Binder design against the glycerol-3-phosphate regulon repressor from Pseudomonadota

Target sequence: MKAGDAIVLDAGTTMIELARQITHLPLRVITSDLHIALFLSEFKQIEVTIIGGRIDDSSQSCIGDHGRRLLQTIWPDLAFVSCNGWDLEKGITAPTEEKAALKRDLMANARRRILLADSSKYGAWSLFNIAPLASLTDIVTDAHLPDKTREALETLSPQLIIAD

Starting binder: QLSRKQLRFLRAASAIIFRTIDYDDDNEELEEAFEEIVDARAEAAENPGGGGSSVAEAAEKAEAKFNEKMERYEERRRRRQ

This is the structural model for those sequences.
């Protein structure tokens, strides 16, 4: 194991696909997603910790206070989260309170707090706030973000990373 | 099946992960090998039905190359410590 190797992966299809790209790296992965945990557990260079708790049926990931208590005791190097919508004013949001609370805690103690969100979700929002954009260290998005929006985001503290 | 745009998105995220790991010294050779894996997997995902077997072989070869370089890197690191 190496310094800088502890990462948190949020639940979701984007995070599953990210997991497939990193299978050959020596990592300690912490995740609430059952599919990610099972998939990565087969790679000898990867140590997996599943954040347990009640399984959310729609995402097949663990939610609730048990996982949140675990997250409060660790200091990851990276936390990657996704969202249902992201917006300059409303921040990042999720459709249920339990999902928002877990995602907030996934990031809370991480050195880098990284949003992975495509531009099509910009300007959309769900009922529950996860975090303001300024609380993130990085935002990874795509090149279809309108110029005016990109310029506004570049004035915020997070590093904006445009994948092209 | 992922679009080319989605794969570029994931490539950026995976590069952050790779670069955050502390390798203690020059990791340029490892980074090149890592990028070869990402590129090979991107090509396979873009053309799942087309050149599938040769593209899958390229991804497997790139991964084997990375594992070999990682083993040599770890051996050099142990000797220094």
């Amino acid at each position: 194991m190496k310094a800088g190797d502890a990462i948190v992966l949020d639940a979701g299809t984007t995070m599953i696909e990210l997991a497939r790209q990193i299978t050959h790296l020596p990592l300690r992965v912490i995740t609430s997603d059952l599919h990610i945990a099972l998939f990565l557990s087969e790679f000898k260079q990867i140590e997996v910790t599943i954040i347990g708790g009640r399984i959310d049926d729609s995402s097949q990931s663990c939610i609730g206070d048990h996982g949140r208590r675990l997250l409060q005791t660790i200091w990851p190097d990276l936390a990657f989260v996704s969202c249902n919508g992201w917006d300059l004013e409303k921040g990042i949001t999720a459709p249920t309170e339990e999902k928002a609370a877990l995602k907030r805690d996934l990031m809370a103690n991480a050195r880098r707090r990284i949003l992975l969100a495509d531009s099509s979700k910009y300007g959309a929002w769900s009922l529950f706030n996860i975090a303001p954009l300024a609380s993130l260290t990085d935002i990874v998005t795509d090149a279809h973000l309108p110029d005016k929006t990109r310029e506004a985001l570049e004035t915020l503290s997070p590093q904006l990373i445009i994948a092209d | 099946q992922l679009s080319r745009k989605q794969l570029r998105f994931l490539r950026a995220a995976s590069a952050i992960i790779f670069r955050t790991i502390d390798y203690d010294d020059d990791n340029e050779e490892l980074e090149e090998a890592f990028e070869e894996i990402v590129d090979a997997r991107a090509e396979a995902a873009e053309n799942p039905g087309g050149g599938g077997s040769s593209v899958a072989e390229a991804a497997e070869k790139a991964e084997a190359k990375f594992n070999e370089k990682m083993e040599r890197y770890e051996e050099r690191r142990r000797r220094r410590q």

All structures and binding outcomes here are predicted by computation, not measured.

1. Problem: In the starting binder, K5 rests against target H144, and I16 against target L78, F80, I114 and I161. Evaluate the effect of K5A with I16Y on predicted affinity. Solution: Predicted affinity decreases, so the start remains the parent sequence. A5 only grazes the target. Y16 hydrogen-bonds to target R112 and D138 but leaves F80. The new bonds may not repay the lost packing, though either substitution could be responsible.

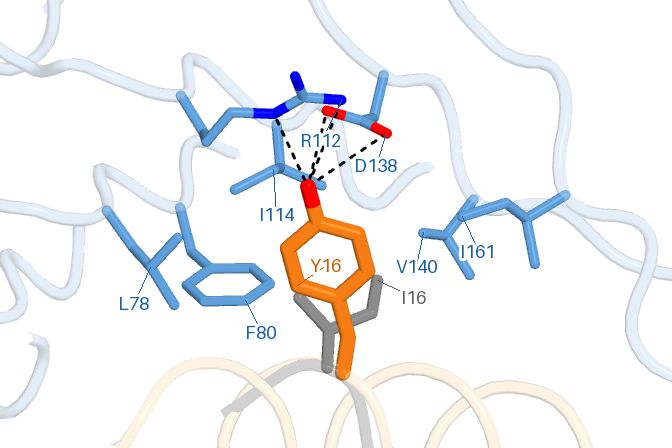
I16Y near target L78, F80, R112 and D138, with the old side chain gray, the new one orange and target residues blue. Throughout, dashed lines are the polar contacts of just the one model drawn; the text counts only contacts that most of the models share.

2. Problem: Binder A12 grazes target V140, I161 and A163, I37 and F66 meet target H24, F66 also meets L25, and Y73 skims target K2. Is the A12E, I37V, F66P, Y73F variant predicted to bind more strongly or more weakly than the parent sequence? Solution: Far more weakly in the model, which finds no reliable complex. A charge beside nonpolar residues and a proline within helix 3 are both plausible causes.

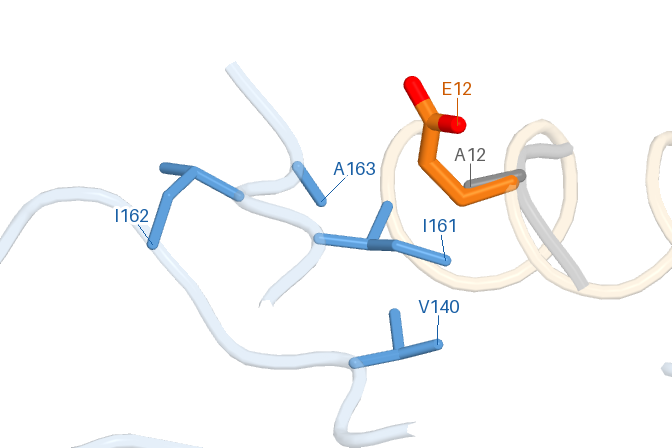
A12E near target V140, I161 and A163.

3. Problem: Binder F9, in helix 1, lies against target L116, A117, V140, T141 and A163, while R41, in helix 2, hydrogen-bonds to the backbone of target R20. With F9M and R41Q, would predicted binding suffer? Solution: No, it is predicted to improve, and this variant becomes the parent sequence. M9 trades target V140 for D118 and D142, while Q41 only brushes target R20 and Q21. Flexible methionine may fit better than a rigid ring, but the substitutions cannot be credited separately.

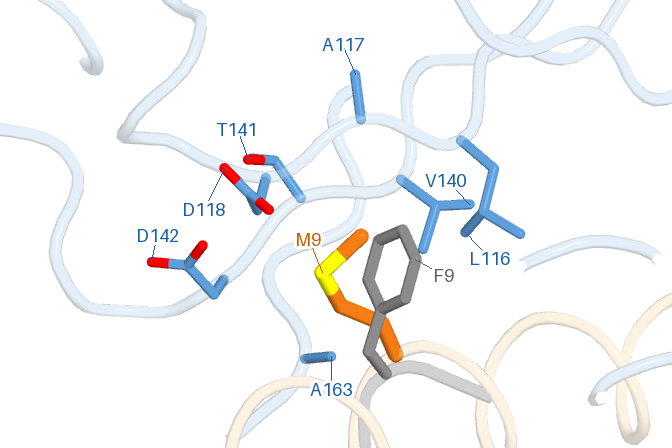
F9M among target L116, A117, D118 and D142.

4. Problem: Binder L2, ahead of helix 1, touches target E17, and Y73, in helix 3, skims target K2. Evaluate the effect of L2Y with Y73E on predicted affinity. Solution: Predicted affinity falls sharply. Y2 adds a hydrogen bond to target E17, and E73 forms no salt bridge with target K2. The binder loop after helix 1 loses contact with target K2 and A3, but the contacts do not readily explain so large a drop.

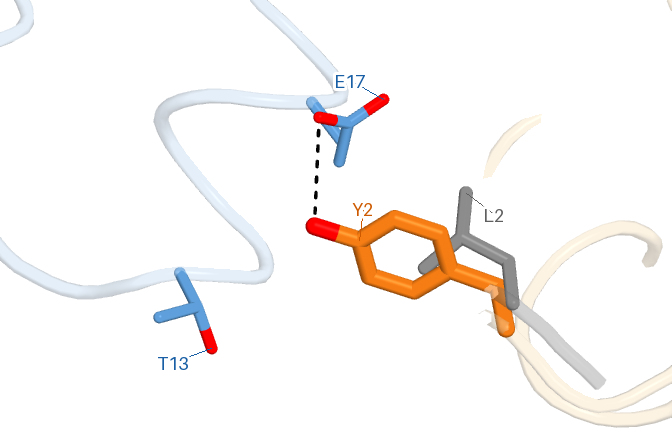
L2Y beside target T13 and E17.

5. Problem: Binder L2 touches target E17. In the binder's loop, I21 meets target K2, D5, L25, P26 and L27, Y23 grazes K2, L25 and P26, and D25 has no lasting contact. Is the L2I, I21L, Y23F, D25S variant a stronger or weaker predicted binder? Solution: Stronger in the model, and all four substitutions enter the parent sequence. I2 keeps its contact, L21 keeps all but target K2, S25 stays free, and F23 settles onto target P26. Ring packing against proline may help, although no substitution is isolated.

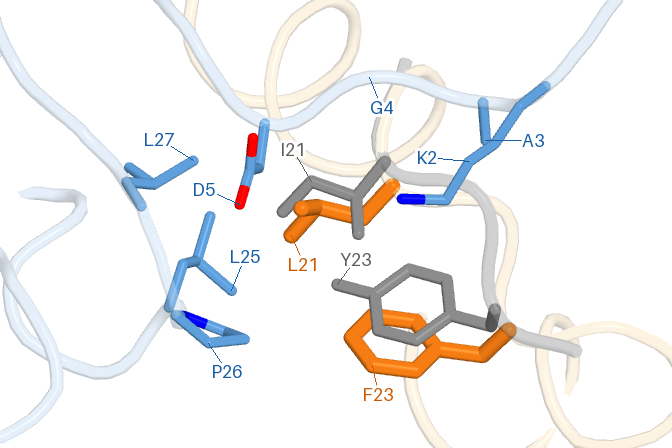
I21L and Y23F near target D5, L25, P26 and L27.

6. Problem: Binder F18 leans on target L25, and L21 on target D5, L25, P26 and L27. With F18I and L21P, would predicted binding suffer? Solution: Yes, it is predicted to suffer badly. I18 still meets target L25, but P21 holds no steady contact, and binder I17 loses target I7. Proline probably lacks the reach of leucine and constrains the loop, though F18I may contribute.

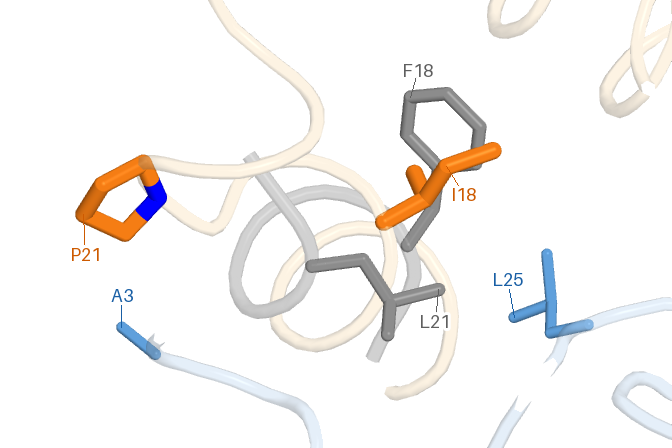
L21P and F18I near target A3 and L25, with the old binder laid onto the new pose.

7. Problem: Binder I16, in helix 1, sits against target L78, F80 and I114. Evaluate the effect of I16F on predicted affinity. Solution: Predicted affinity drops steeply. F16 leaves target L78 and reaches D138 and I161, while binder A13 loses target F80 and binder I17 loses target L27. The ring seems to disturb how the helix sits on this nonpolar surface.

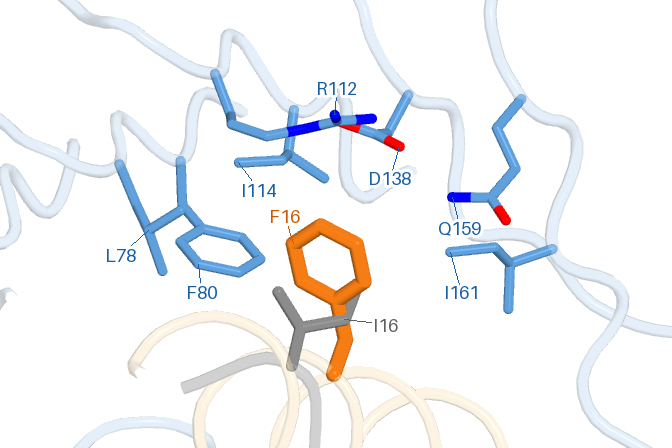
I16F among target L78, F80, I114, D138 and I161.

8. Problem: Binder I37, in helix 2, packs against target H24. Is the I37S variant predicted to be stronger or weaker than the parent sequence? Solution: Weaker, by prediction. S37 hydrogen-bonds to that histidine, but binder F23 loses target P26, and binder Q41 loses a bond to the target R20 backbone. Covering the histidine ring with a nonpolar side chain appears more useful than bonding to it.

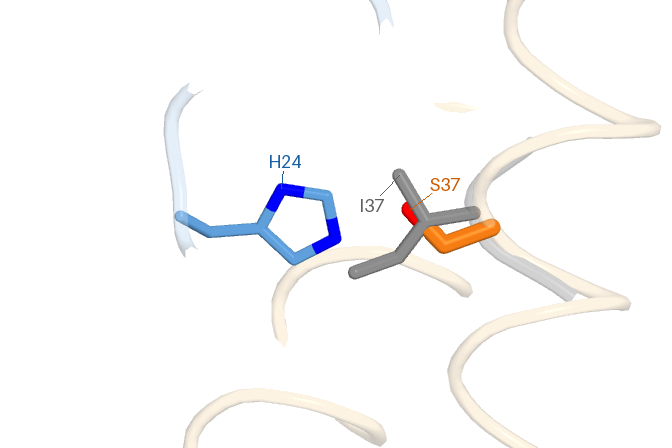
I37S beside target H24.

9. Problem: Binder I2 touches target E17, and I17 nestles among target I7, L18, I22, L27, L78 and F80. Binder F18 and F66 meet target L25, and F66 also meets H24. With I2A, I17E, F18S and F66W, would predicted binding suffer? Solution: Yes, severely, and no dependable complex is predicted. The likeliest cause among the four is I17E, since burying a carboxylate in a hydrophobic pocket strips its water without supplying a partner.

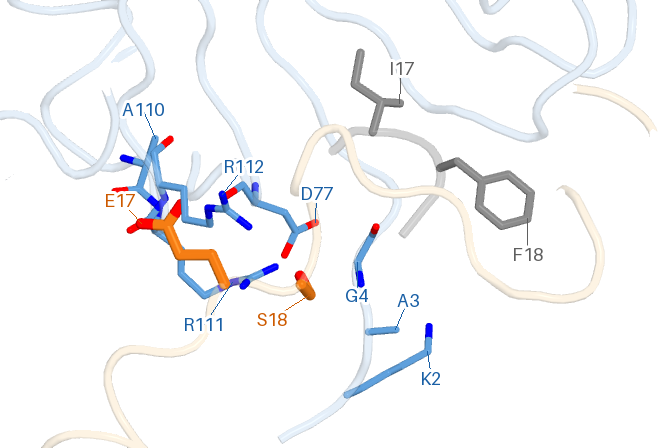
I17E and F18S near target K2, D77, R111 and R112, with the variant laid onto the earlier design's pose.

10. Problem: Binder F23, in the loop, rests on target P26. Evaluate the effect of F23V on predicted affinity. Solution: Predicted affinity decreases greatly. V23 loses the proline and only skims target K2, which binder R77 now approaches, bringing like charges together. Valine is probably too short to replace an aromatic face here.

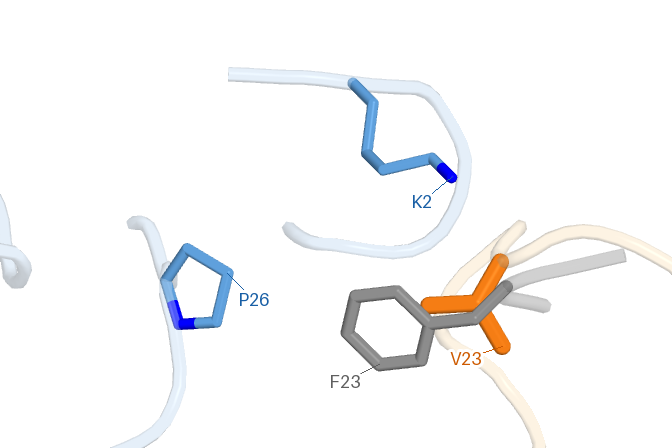
F23V near target K2 and P26.

11. Problem: Binder A13 faces target L18, F80 and L116, and L21 spans target D5, L25, P26 and L27. Is the A13I, L21V variant a stronger or weaker predicted binder? Solution: Much weaker in the model, despite new salt bridges from binder K5 to target D118 and D142. I13 keeps the same partners, but binder M9 loses target A117 and D118, and V21 reaches only target G4 and D5. Extra bulk may displace the helix, valine may be too short, or both.

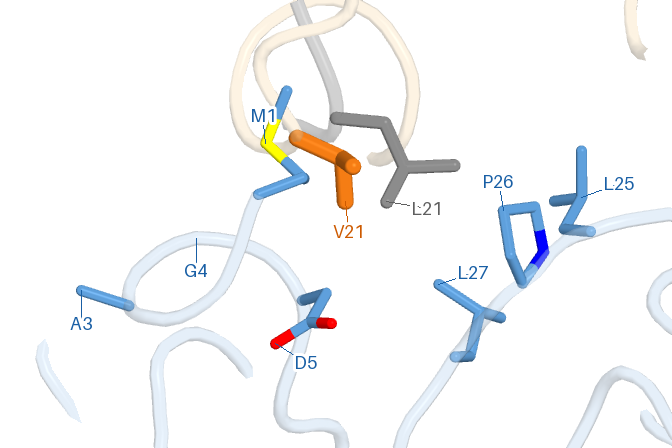
L21V near target G4, D5, L25, P26 and L27.

12. Problem: Binder M9 lies along target L116 to D118, V140 to D142 and A163. Binder F23 meets target P26, while I37 and E63 meet target H24. With M9E, F23L, I37G and E63D, would predicted binding suffer? Solution: Yes, heavily, with no convincing complex predicted. E9 would bring negative charge near target D118 and D142, while G37 removes packing and may loosen helix 2. Their shares cannot be separated.

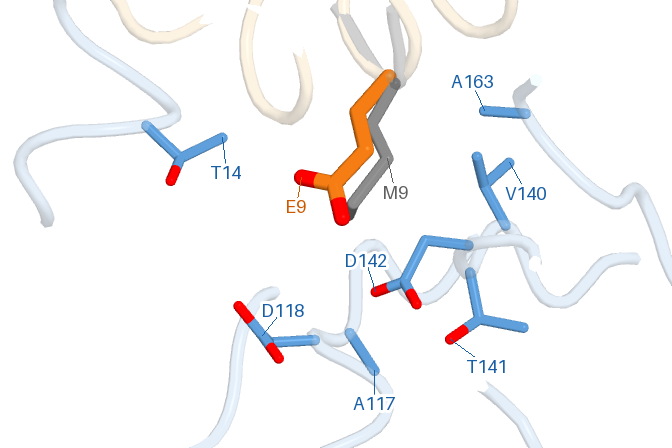
M9E near target D118, V140 and D142.

13. Problem: Binder R8, in helix 1, lies against A163 and D164 at the target's chain end. Evaluate the effect of R8I on predicted affinity. Solution: Predicted affinity increases, and I8 joins the parent sequence. Isoleucine keeps both partners, suggesting that packing matters more here than positive charge, despite the nearby aspartate. No added contact explains the gain.

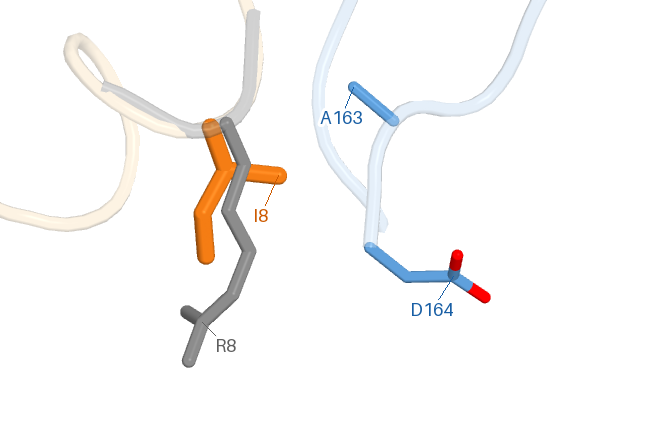
R8I beside target A163 and D164.

14. Problem: Binder T20, at the end of helix 1, hydrogen-bonds to the backbone of target G4 and touches target L78. Is the T20A variant predicted to be stronger or weaker than the parent sequence? Solution: Far weaker, by prediction. A20 still touches target L78 but has no hydroxyl for the bond. New contacts from binder L21 to target K2 do not compensate, so that bond probably helps anchor the helix.

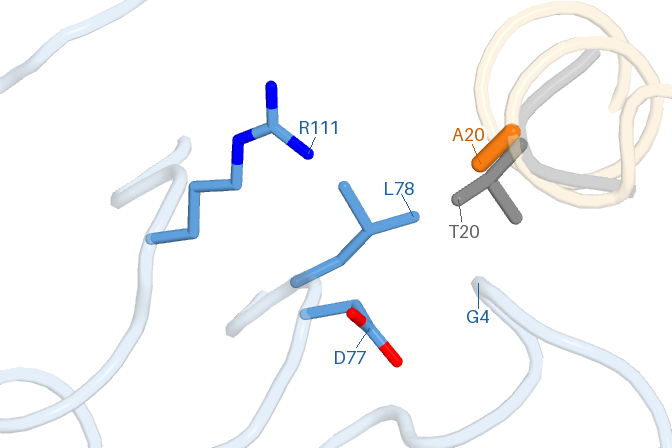
T20A near target G4 and L78.

15. Problem: Binder I16 now rests on target L78 and F80, and N67, in helix 3, grazes target H24. With I16F and N67R, would predicted binding suffer? Solution: Yes, a large loss is predicted. R67 bonds to the backbone of target H24, but F16 again leaves target L78, and binder T20 loses its bond to target G4. Given variant 7, I16F is the likely cause.

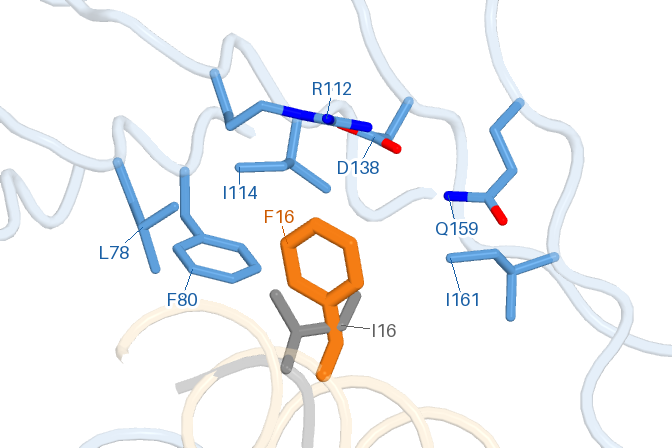
I16F near target L78, F80, I114 and D138.

16. Problem: Binder I16 contacts target L78 and F80. Evaluate the effect of I16L on predicted affinity. Solution: Predicted affinity falls a long way. L16 abandons both for target I114 and D138, and the bond from binder T20 to target G4 disappears. Leucine matches isoleucine in size, so the site seems to select for shape, specifically branching close to the backbone.

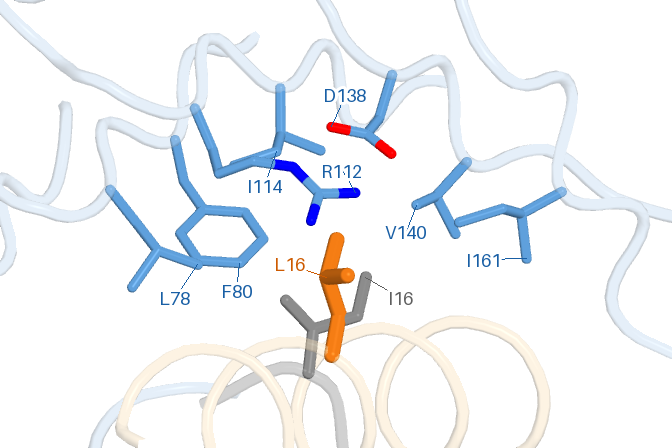
I16L among target L78, F80, I114 and D138.

17. Problem: Binder I8 meets target A163 and D164, M9 lines the surface around target L116 and T141, F34 covers target I22 and L25, and F66 touches target H24. Is the I8M, M9Q, F34W, F66V variant a stronger or weaker predicted binder? Solution: Far weaker in the model, with no trustworthy placement on the target. Polar Q9 may suit its site poorly, and resizing both aromatics may upset the helical bundle, but no single cause can be assigned.

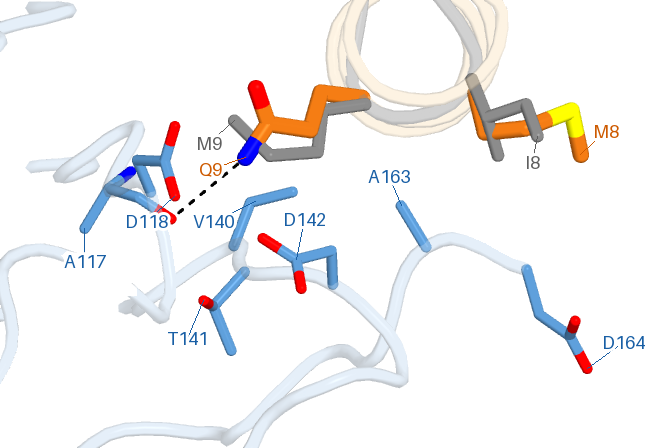
M9Q and I8M near target D118, D142, A163 and D164.

18. Problem: Binder I16 sits on target L78 and F80, and I37 on target H24. With I16F and I37L, would predicted binding suffer? Solution: Yes, it is predicted to suffer greatly. L37 keeps its contact, whereas F16 shifts toward target D138 and I161, binder I17 loses target L27, and binder T20 loses its bond to target G4. This repeated pattern points to I16F and says little about I37L.

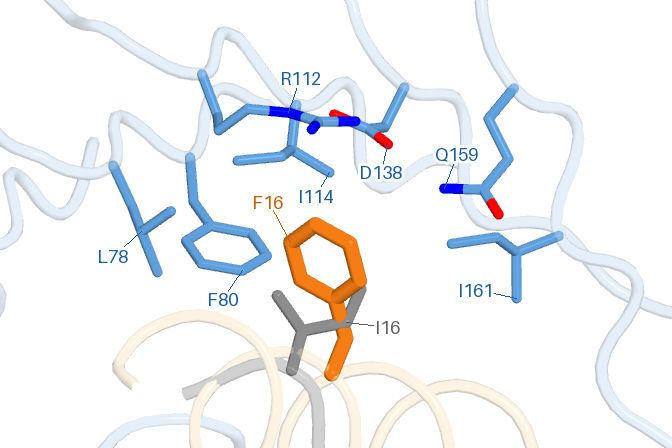
I16F near target L78, F80, D138 and I161.

The best design is variant 13, which carries L2I, R8I, F9M, I21L, Y23F, D25S and R41Q. It is predicted to bind far better than the start, with a confidently modelled interface.

Final binder: QISRKQLIMLRAASAIIFRTLDFDSDNEELEEAFEEIVDAQAEAAENPGGGGSSVAEAAEKAEAKFNEKMERYEERRRRRQ

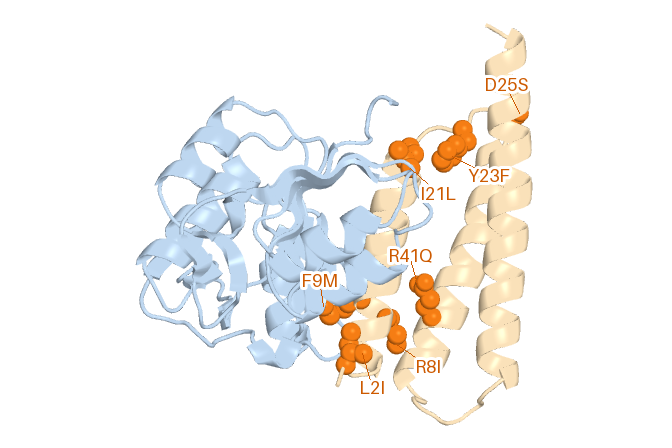
The final complex, with the target pale blue, the binder pale orange and side chains that differ from the start as orange spheres.

The predictions favor a binder whose first helix lays closely fitting nonpolar side chains on the target. I16 against target L78 and F80 is the best-supported requirement, since every replacement tried fares worse. Beside it, the best design keeps A13 small and I17 in the pocket lined by target I7, L18, I22, L27 and F80. Isoleucine is favored over arginine at binder position 8, and flexible M9 suits the surface near target L116, though that evidence comes from combined substitutions.

Further along, the predictions favor the T20 hydroxyl bonded to the target G4 backbone, a leucine at binder position 21 reaching target L25 to L27, an aromatic ring at 23 on target P26, and nonpolar I37 against target H24. They discourage shortening these side chains or trading packing for new hydrogen bonds. Less certainly, they also argue against acidic residues at binder positions 9, 12 and 17, and against proline at 21 or within helix 3.